The surface this binder covers is a stretch of helices and connecting loops, where aromatic and aliphatic side chains lie among acidic and other polar ones. It belongs to an immunity protein from a contact-dependent growth inhibition system of Brenneria. All structures here are models, and every effect on binding is a computed estimate that no experiment has checked.

Target sequence: MFSRLIPLWAKSNKQKYSSVKTLIGVFFGPDYDIFGQDINEIMINYTSTVNDASRAILRDQLNALLDIQDDAELDSIMSELAENQFRPEPWGETWRSYLSKIKNYLV

Starting minibinder, 71 residues: MPRTIEELADEAERLAILAAFALRRKGYPPERIERLVRRYMAVIRELMELDPDRAEDFYEEFRQMFAFILQ

Each step mutates the baseline, the best design so far. The first baseline is the starting design, which the models cannot place reliably on the target.

## Step 1: R32K

R32K, in the binder's second helix, scores about level with the baseline. Lysine keeps the positive charge of arginine, and neither version has a dependable placement from which to read contacts. The mutation is dropped.

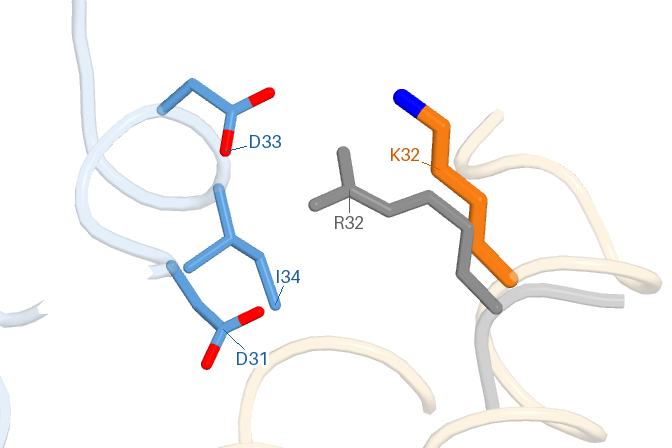
R32K beside target Asp31, Asp33 and Ile34, with the old side chain in gray, the new one in orange and target residues in blue. Only one of the repeated predictions is pictured each time, with dashes for its possible hydrogen bonds; some don't hold up in repeat predictions, and the text doesn't count them.

## Step 2: E61Q

E61Q, in the third helix, leaves the ranking essentially unchanged. It removes a negative charge while preserving side-chain size, but the binding mode stays undefined and the baseline stands.

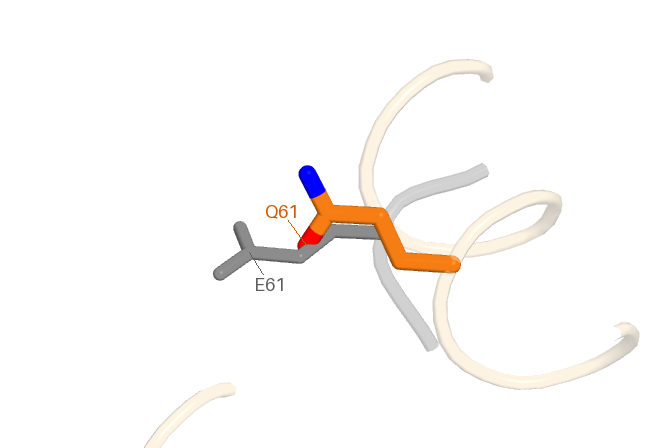
E61Q, with no target residue near enough to draw.

## Step 3: F21R/Y28R

F21R/Y28R is predicted to weaken binding. Two aromatic rings, one in the first helix and one in the following loop, give way to flexible, charged side chains. Losing nonpolar surface could be the cost, but no reliable complex shows this, and the two effects cannot be separated. Both mutations are discarded.

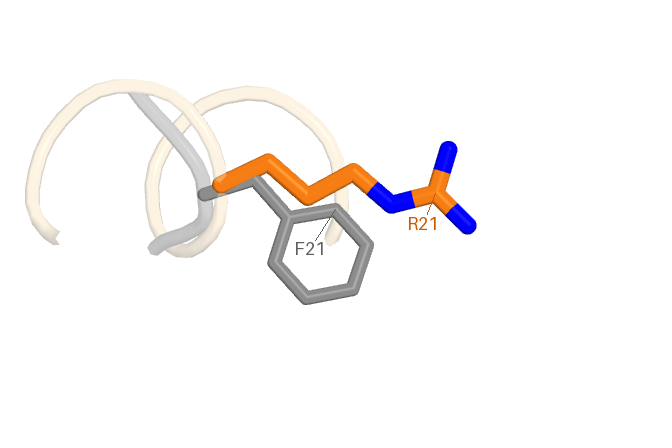
F21R, with the old binder overlaid on the new pose and no target residue close enough to show.

## Step 4: F21Y

F21Y ranks about the same as the baseline. The added hydroxyl comes with a readable pose, in which binder Tyr21 rests against target Phe27, Phe35 and Thr49. That ring-on-ring packing brings no clear gain in rank, so phenylalanine stays.

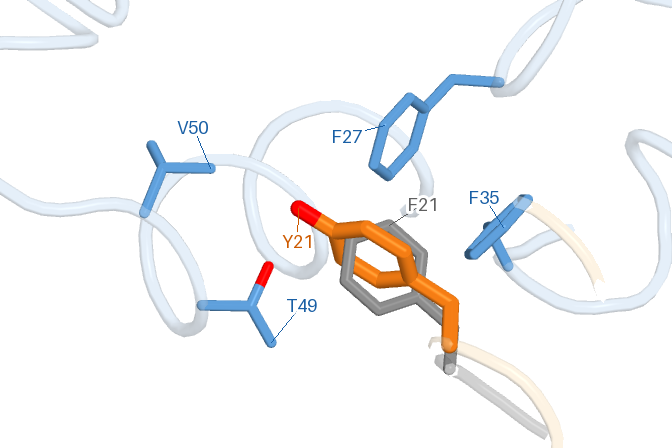
F21Y with target Phe27, Phe35, Thr49 and Val50.

## Step 5: D10R

With D10R, a charge reversal in the first helix, the modelled interaction gets weaker. Neither design docks convincingly, so contacts offer no explanation. The binder keeps Asp10.

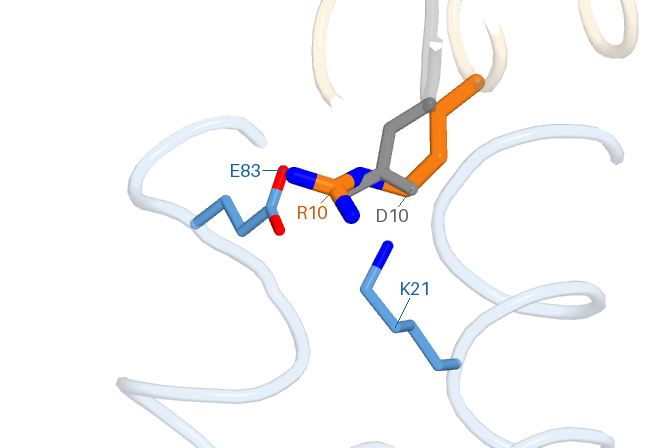
D10R near target Lys21 and Glu83.

## Step 6: D10N/L18Q

D10N/L18Q scores below the baseline. An acid and a hydrophobic residue in the first helix both become neutral amides. The placement is still uncertain, either change could be responsible, and neither is kept.

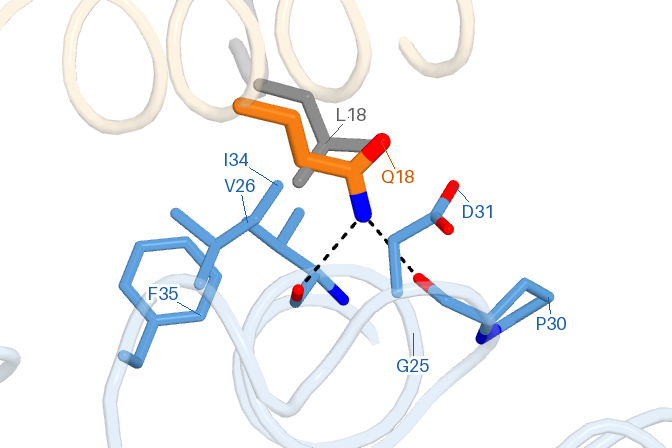
L18Q among target Gly25, Val26, Pro30, Asp31, Ile34 and Phe35.

## Step 7: R14E/R39M

R14E/R39M is predicted to diminish binding. It removes an arginine from each of the first two helices and adds an acid. A more negative binder may suit this partly acidic surface poorly, though there is no settled pose to support that inference. Both arginines remain.

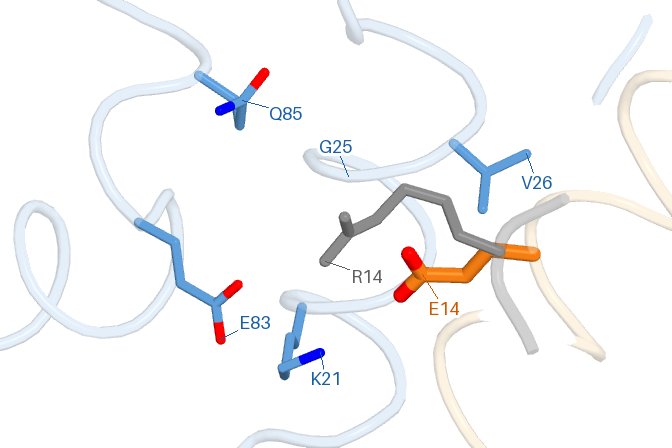
R14E with target Lys21, Gly25, Val26, Glu83 and Gln85.

## Step 8: L18H

L18H ranks lower than the baseline and is set aside. A branched hydrocarbon in the first helix becomes a flat, polar ring. This time position 18 changes alone, so the loss belongs to it, although the models give no trustworthy contacts to say why.

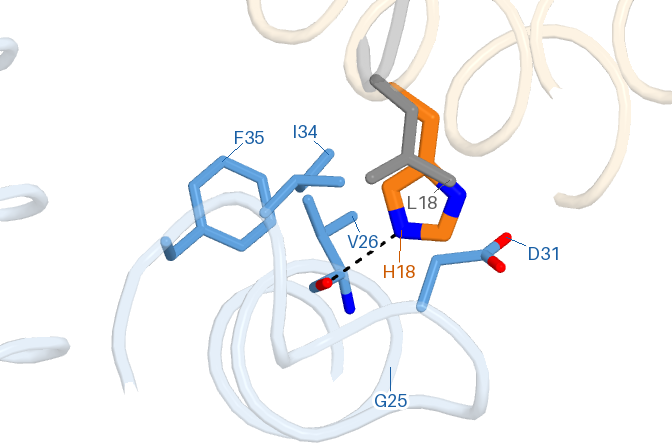
L18H with target Gly25, Val26, Asp31, Ile34 and Phe35.

## Step 9: R25M/R32Y

For R25M/R32Y, the modelled interaction gets weaker. Arginines in the binder's loop and second helix become uncharged, more hydrophobic residues. As in step 7, lost positive charge is a possible cause, but the complex remains unresolved. The starting design is still the baseline.

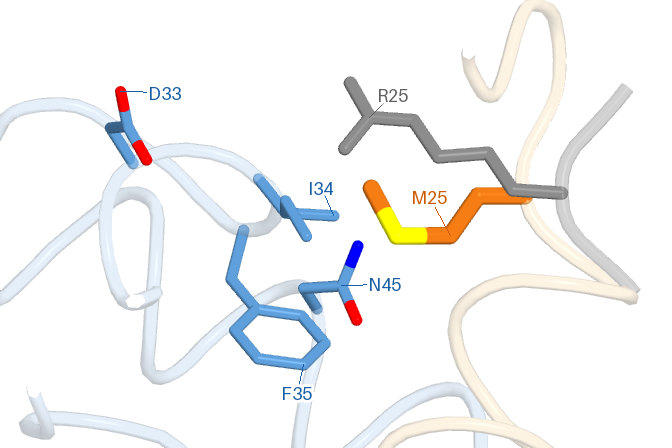
R25M near target Asp33, Ile34, Phe35 and Asn45.

## Step 10: E11R/L18K

E11R/L18K is predicted to strengthen binding and becomes the baseline. Both mutations lie in the first helix, and the previously unplaced binder now takes a defined position. Its Lys18 lies against target Val26, Asp31, Ile34 and Phe35 and forms a salt bridge with Asp31. Lysine can do both because it has a hydrocarbon stem and a charged tip.

Binder Arg11 makes no consistent target contact, though replacing an acid with a base may help near an acidic patch. This comparison cannot apportion the gain between the two.

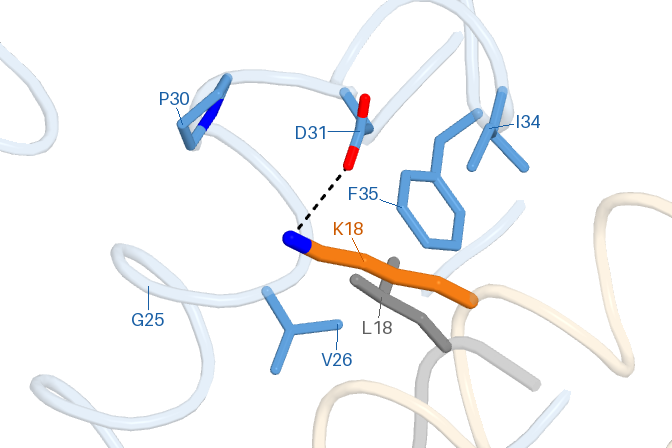
L18K among target Gly25, Val26, Pro30, Asp31, Ile34 and Phe35.

## Step 11: R14T

R14T scores below the new baseline. Binder Arg14, in the first helix, leans on target Val26 while sitting close to the like charge of target Lys21. Threonine removes that potential repulsion, yet the defined pose disappears. Arginine's reach may matter more than its awkward neighbor, and it is retained.

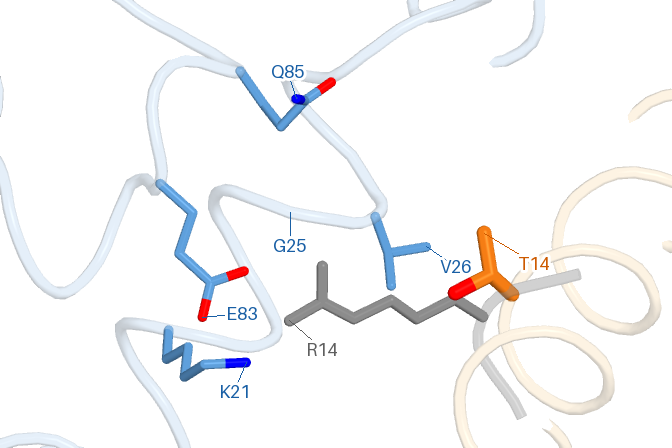
R14T with target Lys21, Gly25, Val26, Glu83 and Gln85.

## Step 12: K18R/F21Y

K18R/F21Y is predicted to weaken binding. In the baseline, binder Lys18 pairs with target Asp31, and binder Phe21 touches target Phe27, Phe35, Asn45 and Thr49. Both replacements are conservative, but the binder no longer docks reliably. Their extra bulk may fit this arrangement poorly; which one matters is unknown, and both are dropped.

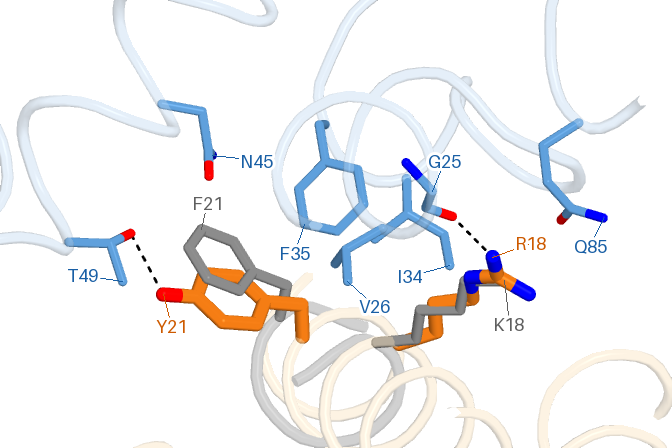
K18R/F21Y with target Gly25, Val26, Ile34, Phe35, Asn45, Thr49 and Gln85.

## Step 13: K18L

K18L, which restores the original leucine, is predicted to boost binding greatly and is carried forward. Position 18 gives up its salt bridge and its contact with target Ile34, keeps touching Val26, Asp31 and Phe35, and now reaches Phe27. Leucine probably suits this largely nonpolar site because it packs without burying a charge.

The whole pose shifts. Binder Arg11 takes over the salt bridge to target Asp31, against which binder Leu15 also settles. Binder Arg14 moves away from target Lys21 and hydrogen-bonds to target Gln85. In exchange, binder Ile17 loses target Phe35, and binder Phe21 loses target Asn45.

The baseline now differs from the start only by E11R, so that mutation alone accounts for the advance so far. The lysine that accompanied it in step 10 was a handicap, despite its attractive contacts.

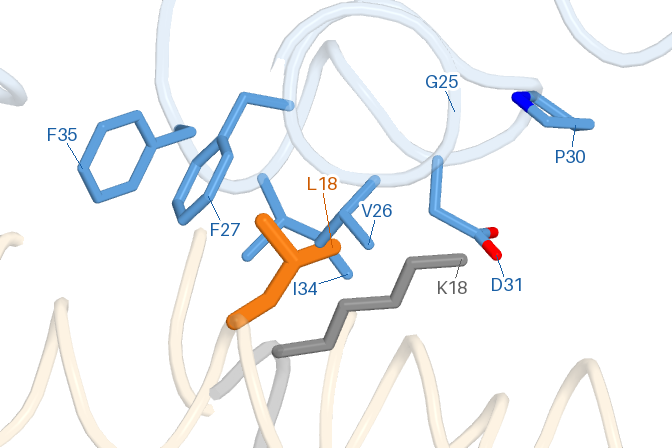
K18L among target Gly25, Val26, Phe27, Pro30, Asp31, Ile34 and Phe35.

## Step 14: R14L

R14L ranks far lower than the baseline. Binder Arg14 both rests on target Val26 and hydrogen-bonds to Gln85; with leucine there, the binder has no dependable placement. Like threonine, leucine is shorter and uncharged, which suggests that this position needs length and a charged, hydrogen-bonding tip. Arg14 stays.

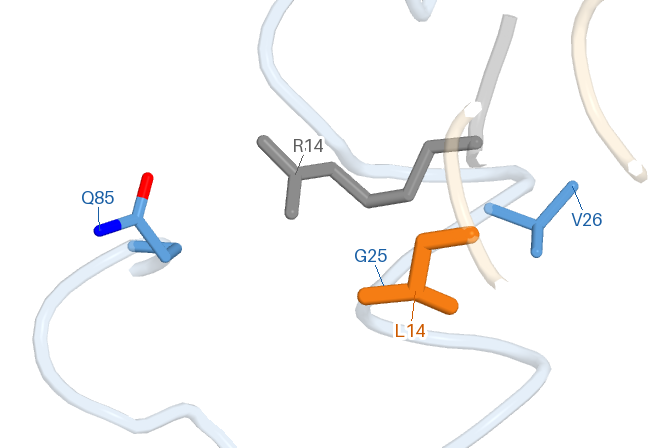
R14L beside target Gly25, Val26 and Gln85.

## Step 15: F21Y

With F21Y, the modelled interaction gets stronger, and the mutation joins the baseline. Binder Tyr21 keeps the phenylalanine's contacts with target Phe27, Tyr46, Thr49 and Val50 but leaves Phe35, which binder Ala22 now touches. Binder Leu18 and Arg35 gain packing against target Ile34, while binder Arg39 loses it and binder Arg24 stops packing against target Thr49.

No hydrogen bond appears for the new hydroxyl, so the gain may come from this redistribution of packing. The same mutation made no clear difference in step 4, before Arg11 was present, so its value appears to depend on the rest of the interface.

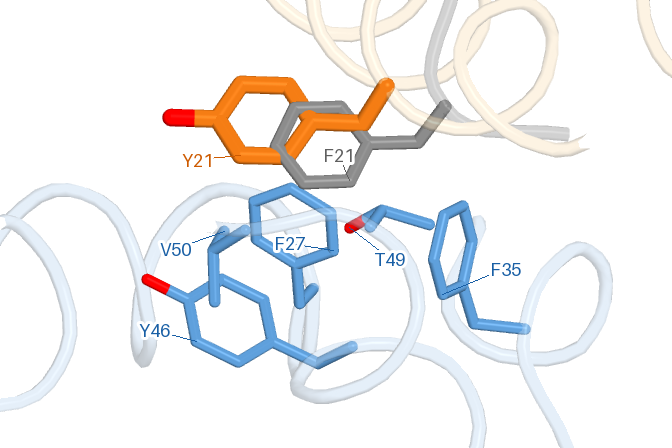
F21Y with target Phe27, Phe35, Tyr46, Thr49 and Val50.

## Step 16: D10R

D10R scores on a par with the baseline and is not adopted. Neither aspartate nor arginine at binder position 10 makes lasting contact with the target. The penalty of step 5 does not recur, but neither does the benefit of E11R next door, suggesting that the placement of a positive charge matters more than the total.

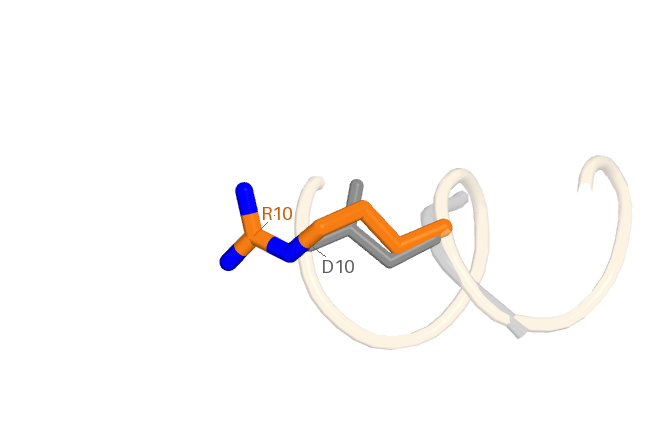
D10R, with no target residue within drawing distance.

## Step 17: L18K/R32K

L18K/R32K is predicted to diminish binding sharply, and the baseline stands. Binder Leu18 packs against target Val26, Phe27, Ile34 and Phe35. Lysine there loses Phe27 and Ile34, though it touches Asp31 and hydrogen-bonds to the backbone of Val26 and Pro30. Binder Arg32 forms a salt bridge with target Glu41 and a hydrogen bond to the Phe35 backbone; lysine loses both, keeping only the packing on Ile34.

Nearby, binder Arg14 loses target Val26, binder Ile17 loses target Phe27, and binder Tyr21 trades target Tyr46 for Val26. Step 13 makes Lys18 a likely contributor, but the share due to R32K is unknown.

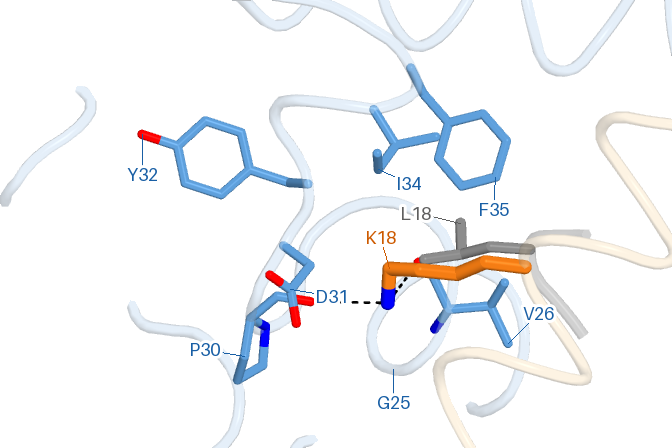
L18K among target Gly25, Val26, Pro30, Asp31, Tyr32, Ile34 and Phe35.

## What the target asks of a binder

The best design is E11R/F21Y, from step 15. It ranks far above the start and has a confidently predicted interface.

Final sequence: MPRTIEELADRAERLAILAAYALRRKGYPPERIERLVRRYMAVIRELMELDPDRAEDFYEEFRQMFAFILQ

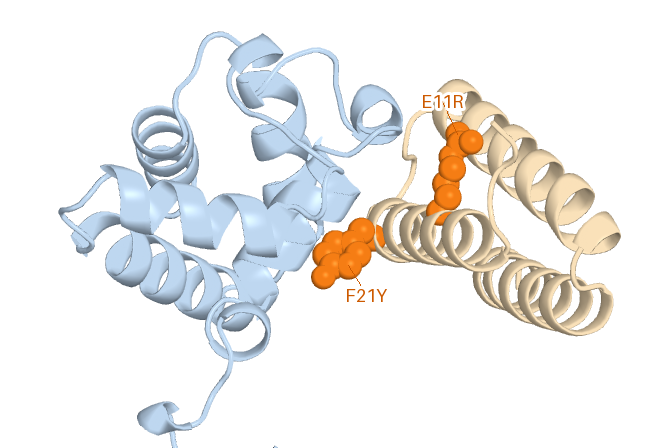
The final complex, with the target in pale blue, the binder in pale orange and the side chains changed from the start as orange spheres.

The predictions favor a hydrophobic center on the binder's first helix. Ile17, Leu18 and Ala22 together cover target Val26, Phe27, Ile34 and Phe35, with leucine the best residue tried at position 18. Binder position 21 suits an aromatic ring against target Phe27, Tyr46, Thr49 and Val50, preferably tyrosine once Arg11 is in place.

Around that center, the models favor arginines with specific partners. The best supported are binder Arg11, paired with target Asp31, and binder Arg14, reaching target Val26 and Gln85. In the second helix, Arg32 pairs with target Glu41, Arg35 with Asp33, and Arg39 with Asp31 and Asp33, while binder Leu36 helps cover target Ile34. Binder Arg24, Arg25 and Tyr28 add hydrogen bonds to the target's Thr49 backbone, Asn45 and Ile34 backbone, respectively. These second-helix and loop-region contacts are less certain guides, since none was mutated alone in a well-defined complex.

The predictions argue against polar or charged residues at binder position 18, even one that offers a salt bridge, against shorter, uncharged residues at 14, and against keeping the acid at 11. They give no reason to add positive charge where it has no target partner, as at position 10.